A phenylalanine sits on a loop of a phytanoyl-CoA dioxygenase family protein from a Poribacteria bacterium, with a proline, a leucine and an arginine close by. This patch is part of the site for a 73-residue helical minibinder.

Target sequence: MDLEGIKADLDDTGYCIVEGAMPAEEADRMADRYFELHKQHFPNQQSYQSLQGLLNYDQMCWSWALHPQILELACHYLGRNMRFAEACSKWVMPGAEAGSVHADDLGLSEPFPSNMWLFQTMWMLTDFTENNGSTLMVPFSHRLRCNPNMIPTNECLIPAVGRRGSVLLWHGALWHASGANTTSSQHRIGLNLAYIPFWLNHAVGGWPPVSLEVFQRMPRLLQELNQHRVTAS

Starting binder: GSLLVETFKQVFALFHSLDIDFKDPEPYTPTLEEFKAIGKKNGVDVSKLSEEDVDLLRKIAIAKVNVAKRRAQ

Structure prediction before any mutation:
Amino acid sequence: MDLEGIKADLDDTGYCIVEGAMPAEEADRMADRYFELHKQHFPNQQSYQSLQGLLNYDQMCWSWALHPQILELACHYLGRNMRFAEACSKWVMPGAEAGSVHADDLGLSEPFPSNMWLFQTMWMLTDFTENNGSTLMVPFSHRLRCNPNMIPTNECLIPAVGRRGSVLLWHGALWHASGANTTSSQHRIGLNLAYIPFWLNHAVGGWPPVSLEVFQRMPRLLQELNQHRVTAS
Amino acid sequence: GSLLVETFKQVFALFHSLDIDFKDPEPYTPTLEEFKAIGKKNGVDVSKLSEEDVDLLRKIAIAKVNVAKRRAQ
Repeated sequence: MDLEGIKADLDDTGYCIVEGAMPAEEADRMADRYFELHKQHFPNQQSYQSLQGLLNYDQMCWSWALHPQILELACHYLGRNMRFAEACSKWVMPGAEAGSVHADDLGLSEPFPSNMWLFQTMWMLTDFTENNGSTLMVPFSHRLRCNPNMIPTNECLIPAVGRRGSVLLWHGALWHASGANTTSSQHRIGLNLAYIPFWLNHAVGGWPPVSLEVFQRMPRLLQELNQHRVTAS
Repeated sequence: GSLLVETFKQVFALFHSLDIDFKDPEPYTPTLEEFKAIGKKNGVDVSKLSEEDVDLLRKIAIAKVNVAKRRAQ
């Protein structure tokens, strides 16, 4: 990865798309696995589904949560004591409607802090196209340091387009939404891995904890990133 | 910040009133001075913002217009 180019894009534009960050075969295996996990975990399927707590259910994402260059970026923005926030898979089926445009404010008051407090990644496990439910973004909006007070028109939103194996990186203050999936047949799924500074209370995200059993099986580095969110149950 | 955010809302709300040919495939790339002139002509006063903040609004407007142009192709 071009880390200096990525930092320049994250600072100015508020997001960056990195092509070929994961091998296409790896993306295919993870997509197949996560489609099955979603079917197992949701008795009633919805056209947009987010399976949270993924570290508890699947070990394939563990090495990607520990990606060396992503961790370097997370340390740069959040401090060397940064923590893991959440792993979820996000499936957007044909016919899904667009979500509301928002910043991930995590309950912070406006104006948001100038320093980043949430580093977001979306690994494209399938192709993300202009119309299959790709993340929609308003460039530069993280620099406004506020929530959008009105929903922007679709004309102001830029879809995160990329081949499977790409990764979308974005600043938590960036205005974004899940896009509509207007295709008849394309199922889009992404792996969302997020990081926070040590001072941010994990509970503000509403994210499920890591079970003690799973935590005990984690490699040491992953344990260090998740020790704040472990529960005995 | 509140002046920047309120000015952004004005630019965002008036976006489609700009005299732009969306069928023209050439990217919309106004200079900072052209953007200020467009704002003045359309009742958006940026004179109390820093040049850095005005440039931020210009970049957002550029991104928005060029997405709309691409979709019009």

Every structure and every effect on binding described here comes from computation, with no experiment behind it. Each round swaps one or two binder residues in the working design, the best variant so far.

## Round 1: L56F

Leu56, on the binder's third helix, rests against the target's Phe140, Arg143 and Leu144. Phenylalanine here is predicted to impair binding. The variant has no reliable pose, so crowding by the ring is only a guess. Leucine stays.

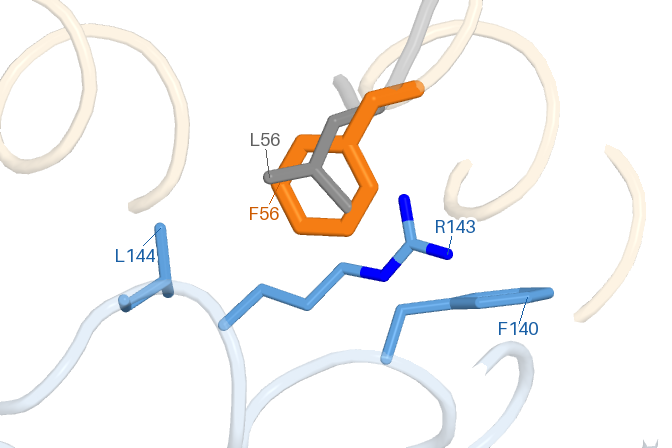
L56F beside target Phe140, Arg143 and Leu144, with the old side chain gray, the new one orange and target residues blue. Each close-up shows one of several predicted models, with close polar atoms joined by dashes; only those that persist from model to model count as bonds in the text.

## Round 2: K59W

One turn along, Lys59 forms a salt bridge with target Asp12 and touches Phe140, though it lies near the similarly charged Arg143. Tryptophan is predicted to impair binding and is dropped. Its placement is uncertain, but losing the salt bridge may outweigh any relief from repulsion.

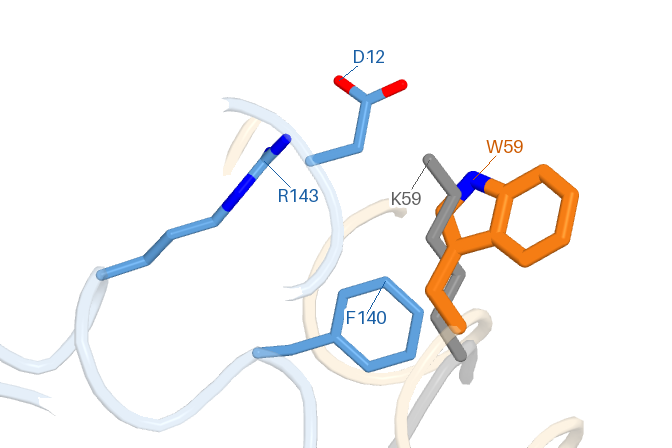
K59W with target Asp12, Phe140 and Arg143.

## Round 3: K9Y

On the binder's first helix, Lys9 touches target Asn149. Tyrosine leaves predicted binding essentially unchanged. It keeps that contact, hydrogen-bonds to the Asn149 backbone and reaches target Met150 and Trp175, so extra contacts need not bring a gain. Lysine remains.

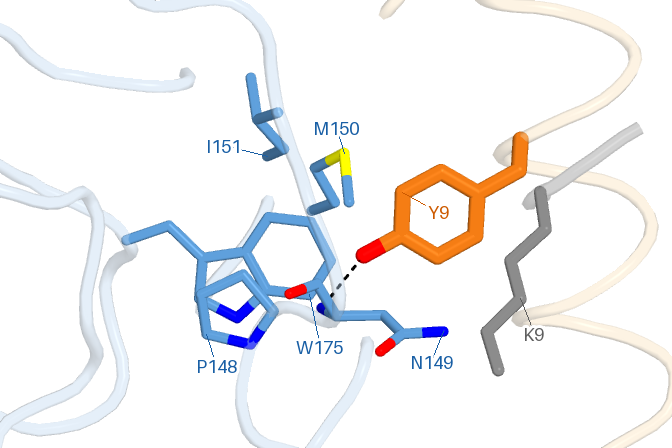
K9Y among target Asn149, Met150 and Trp175.

## Round 4: I60W

Ile60, on the third helix, leans on target Phe140. The swap to tryptophan is predicted to impair binding, and isoleucine stays. No dependable pose emerges; the double ring may simply be too large.

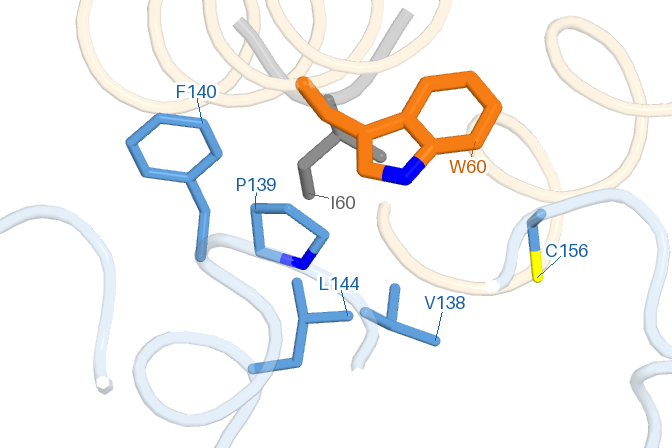
I60W near target Phe140, Leu144 and Cys156.

## Round 5: L56E + A63L

Binder Leu56 meets target Phe140, Arg143 and Leu144, while binder Ala63 touches Pro139. Together, these swaps are predicted to impair binding severely, and both are discarded. A charge against oily side chains could be costly, but the pose is unresolved and neither swap can be singled out.

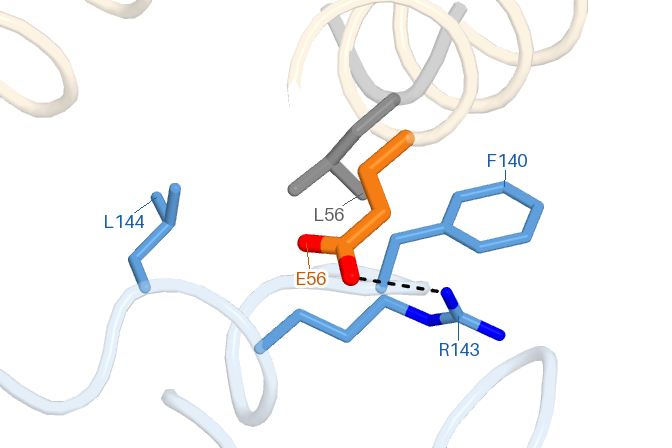
L56E with target Phe140, Arg143 and Leu144.

## Round 6: R70K

Near the end of the third helix, Arg70 makes a salt bridge with target Glu130. Lysine is predicted to improve binding and joins the working design.

It pairs with target Asp9 as the binder shifts. Binder Lys9 gains a salt bridge to target Glu110, while some packing disappears, including binder Leu4 against target Leu144. The benefit may come from the whole rearrangement.

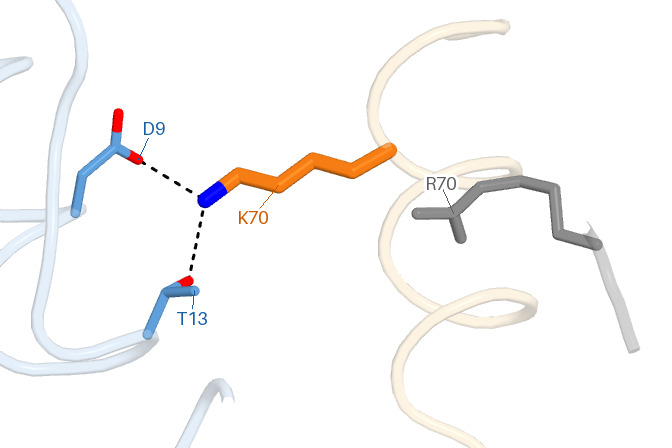
R70K near target Asp9 and Thr13, with the old binder laid onto the new pose.

## Round 7: L56W

Binder Leu56 now lies against target Arg143 and Leu144. Tryptophan is predicted to impair binding sharply and is set aside. There is no trustworthy pose, though the result fits round 1 in suggesting that aromatic rings suit this spot poorly.

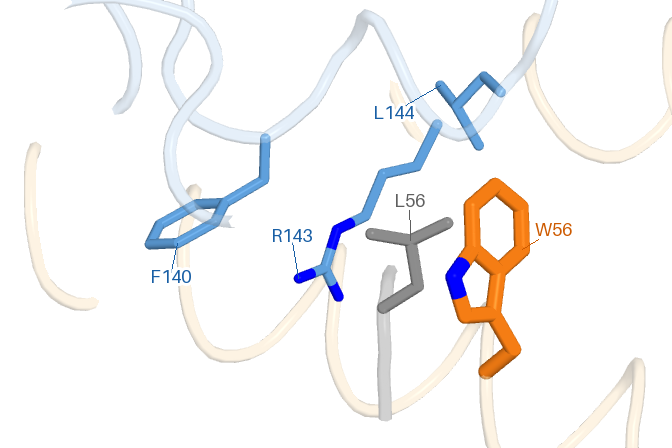
L56W laid onto the earlier pose, beside target Phe140, Arg143 and Leu144.

## Round 8: K59N + V67R

Binder Lys59 still pairs with target Asp12 and touches Phe140, while binder Val67 only grazes the target's Tyr15, Pro139 and Ile158. The combination is predicted to impair binding, so neither swap is kept. Losing a salt bridge or adding a bulky charge near oily residues could be responsible; the pose is too uncertain to say.

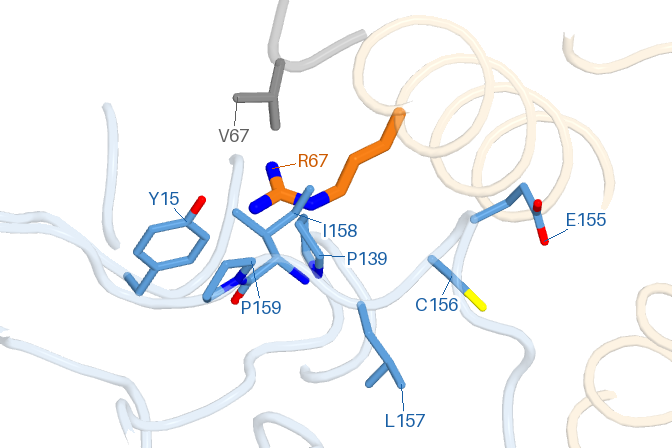
V67R laid onto the earlier pose, near target Tyr15, Pro139 and Ile158.

## Round 9: A63V

Ala63, midway along the third helix, touches only target Pro139. With valine, predicted binding improves greatly, and the swap is carried forward.

The branched side chain reaches target Pro139, Phe140, Cys156 and Ile158, probably filling a hydrophobic hollow that alanine leaves open. The pose also shifts: binder Leu4 regains target Leu144, binder Phe8 meets Ile151 and Trp175, and the salt bridge to target Glu110 goes.

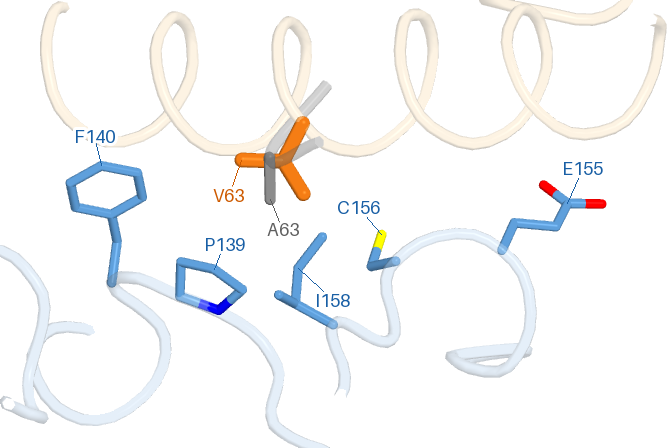
A63V among target Pro139, Phe140, Cys156 and Ile158.

## Round 10: V67F

In the new working design, Val67 sits against target Glu155. Phenylalanine is predicted to impair binding heavily. The ring contacts target Ile158 and Pro159, and the binder moves, pulling its Phe8 off target Leu144. Accommodating the bulk seems to disturb the first helix, and valine stays.

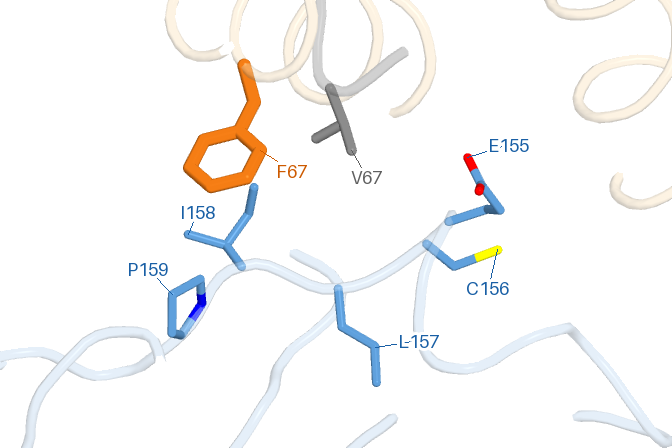
V67F with target Glu155, Ile158 and Pro159.

## Round 11: V67D

The same valine, next to target Glu155, becomes aspartate. This too is predicted to impair binding strongly and is dropped. Asp67 touches target Ile158 in a shifted pose. A negative charge likely sits badly near both an oily isoleucine and an acidic glutamate.

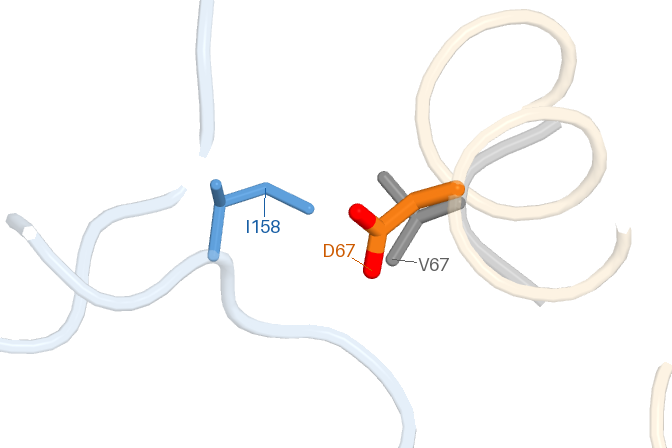
V67D beside target Ile158, with the old binder laid onto the new pose.

## Round 12: K64Q

Binder Lys64 forms a salt bridge with target Glu155 and rests on Cys156. Glutamine is predicted to impair binding by a wide margin. It keeps the cysteine contact but loses the charge pair, which points to the salt bridge as lysine's main contribution. Lysine is retained.

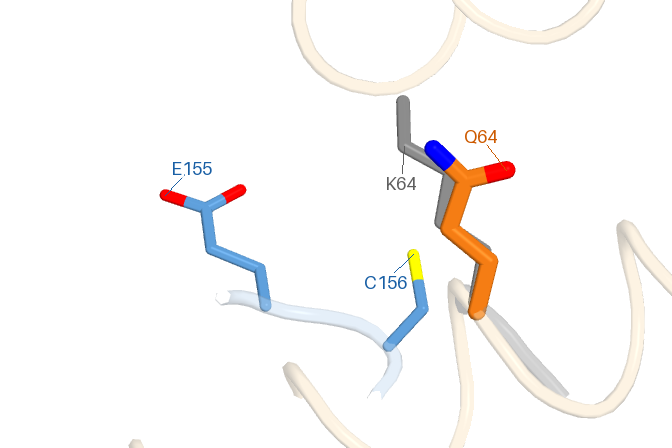
K64Q with target Glu155 and Cys156.

## Round 13: F8W

Phe8, on the first helix, nestles against target Leu144, Ile151 and Trp175. Enlarging it to tryptophan is predicted to impair binding, so phenylalanine stays. The new ring has the same partners, and the contacts do not explain the loss.

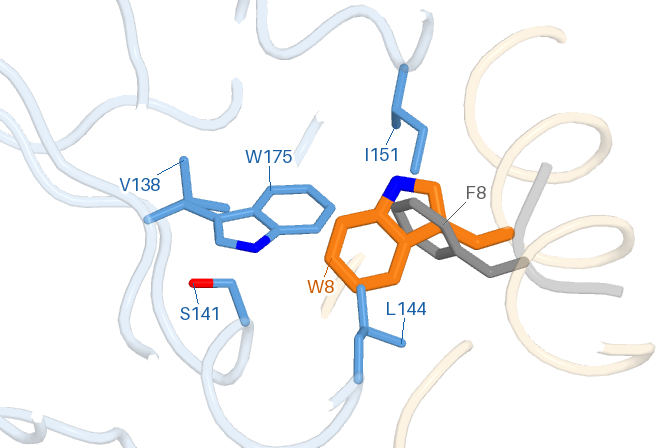
F8W among target Leu144, Ile151 and Trp175.

## Round 14: L56F

This swap returns in a binder that now carries Val63 and Lys70, where Leu56 touches target Phe140 and Arg143. This time it is predicted to impair binding greatly, and it is again rejected.

Phe56 keeps both partners and adds target Leu144, while neighbouring binder Ile60 trades Leu144 for Cys156. The ring may be disrupting its neighbour's fit.

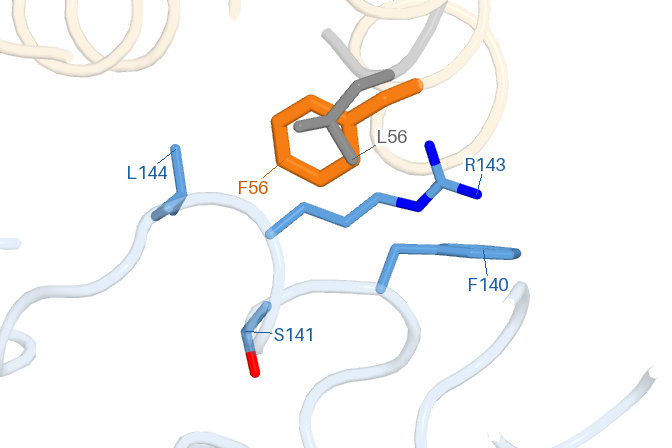
L56F beside target Phe140, Ser141, Arg143 and Leu144.

## Round 15: L4Y

Leu4, early in the first helix, contacts target Leu144. Tyrosine is predicted to impair binding severely. It finds no stable partner, and as the pose shifts, binder Phe8 loses target Ile151 and binder Leu56 loses Phe140. The larger, more polar ring apparently cannot take the place of leucine, which stays.

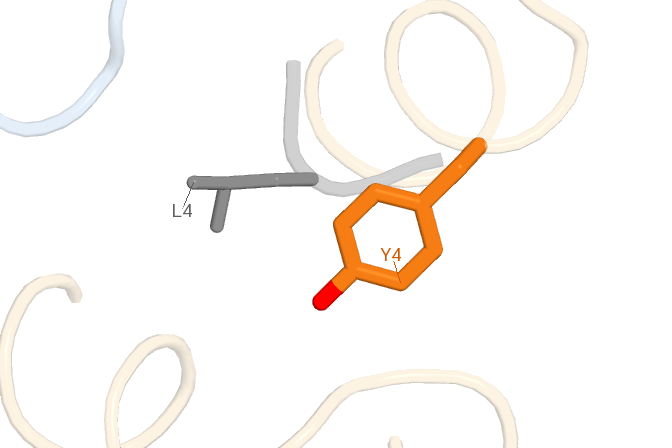
L4Y with the old binder laid onto the new pose and no target residue near enough to draw.

## Round 16: I60L + A68M

Binder Ile60 lies against target Phe140 and Leu144, while Ala68, further along the same helix, has no lasting target contact. The pair is predicted to improve binding, and both swaps are kept.

Leu60 holds the same partners, and Met68 reaches target Glu155. Binder His16 gains a hydrogen bond to Glu155 and binder Val67 picks up Ile158, though Lys64 leaves Cys156. Closer packing around that target loop may explain the gain, but neither swap can be credited alone.

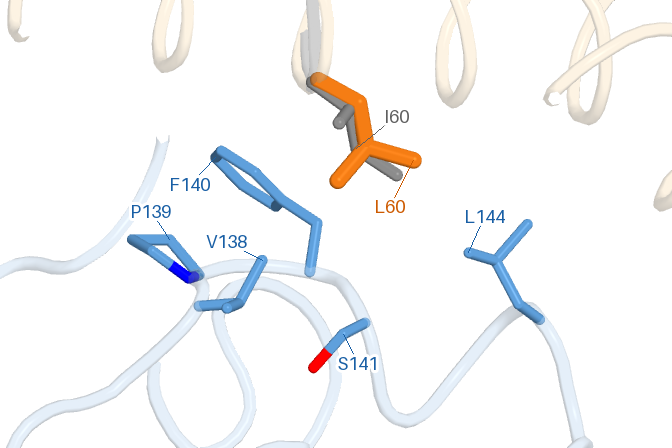
I60L near target Pro139, Phe140 and Leu144.

## What this target wants

The best design combines I60L + A63V + A68M + R70K and is predicted to bind far better than the start.

Final binder: GSLLVETFKQVFALFHSLDIDFKDPEPYTPTLEEFKAIGKKNGVDVSKLSEEDVDLLRKLAIVKVNVMKKRAQ

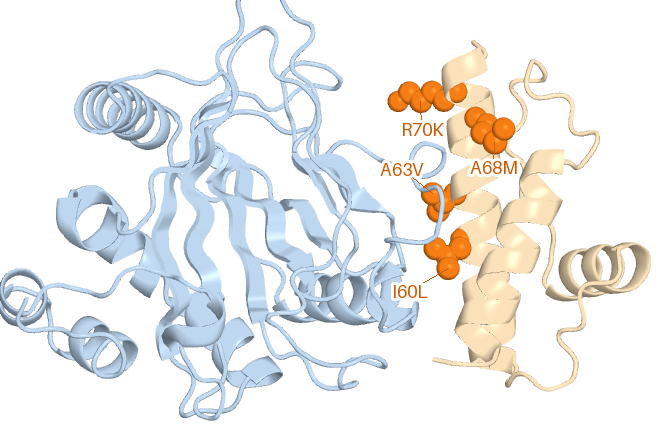
The final complex, with the target pale blue, the binder pale orange and side chains that differ from the start as orange spheres.

The predictions favor a hydrophobic face of moderately sized side chains. Binder leucines at 4, 56 and 60 cover the target's Phe140 and Leu144 patch, while binder Phe8 meets Leu144, Ile151 and Trp175. Valine at 63, the largest single predicted gain, fits among target Pro139, Phe140, Cys156 and Ile158, with another valine at 67 beside it.

Around that face, they favor positive charges opposite the target's acids: binder Lys59 with Asp12, Lys64 with Glu155, and Lys70 with Glu130 in the final pose. Methionine at 68 appears compatible, though it is tested only alongside Leu60.

They disfavor larger aromatic rings at binder positions 4, 8, 56, 59, 60 and 67, an acid at 67, and removing the charge at 64.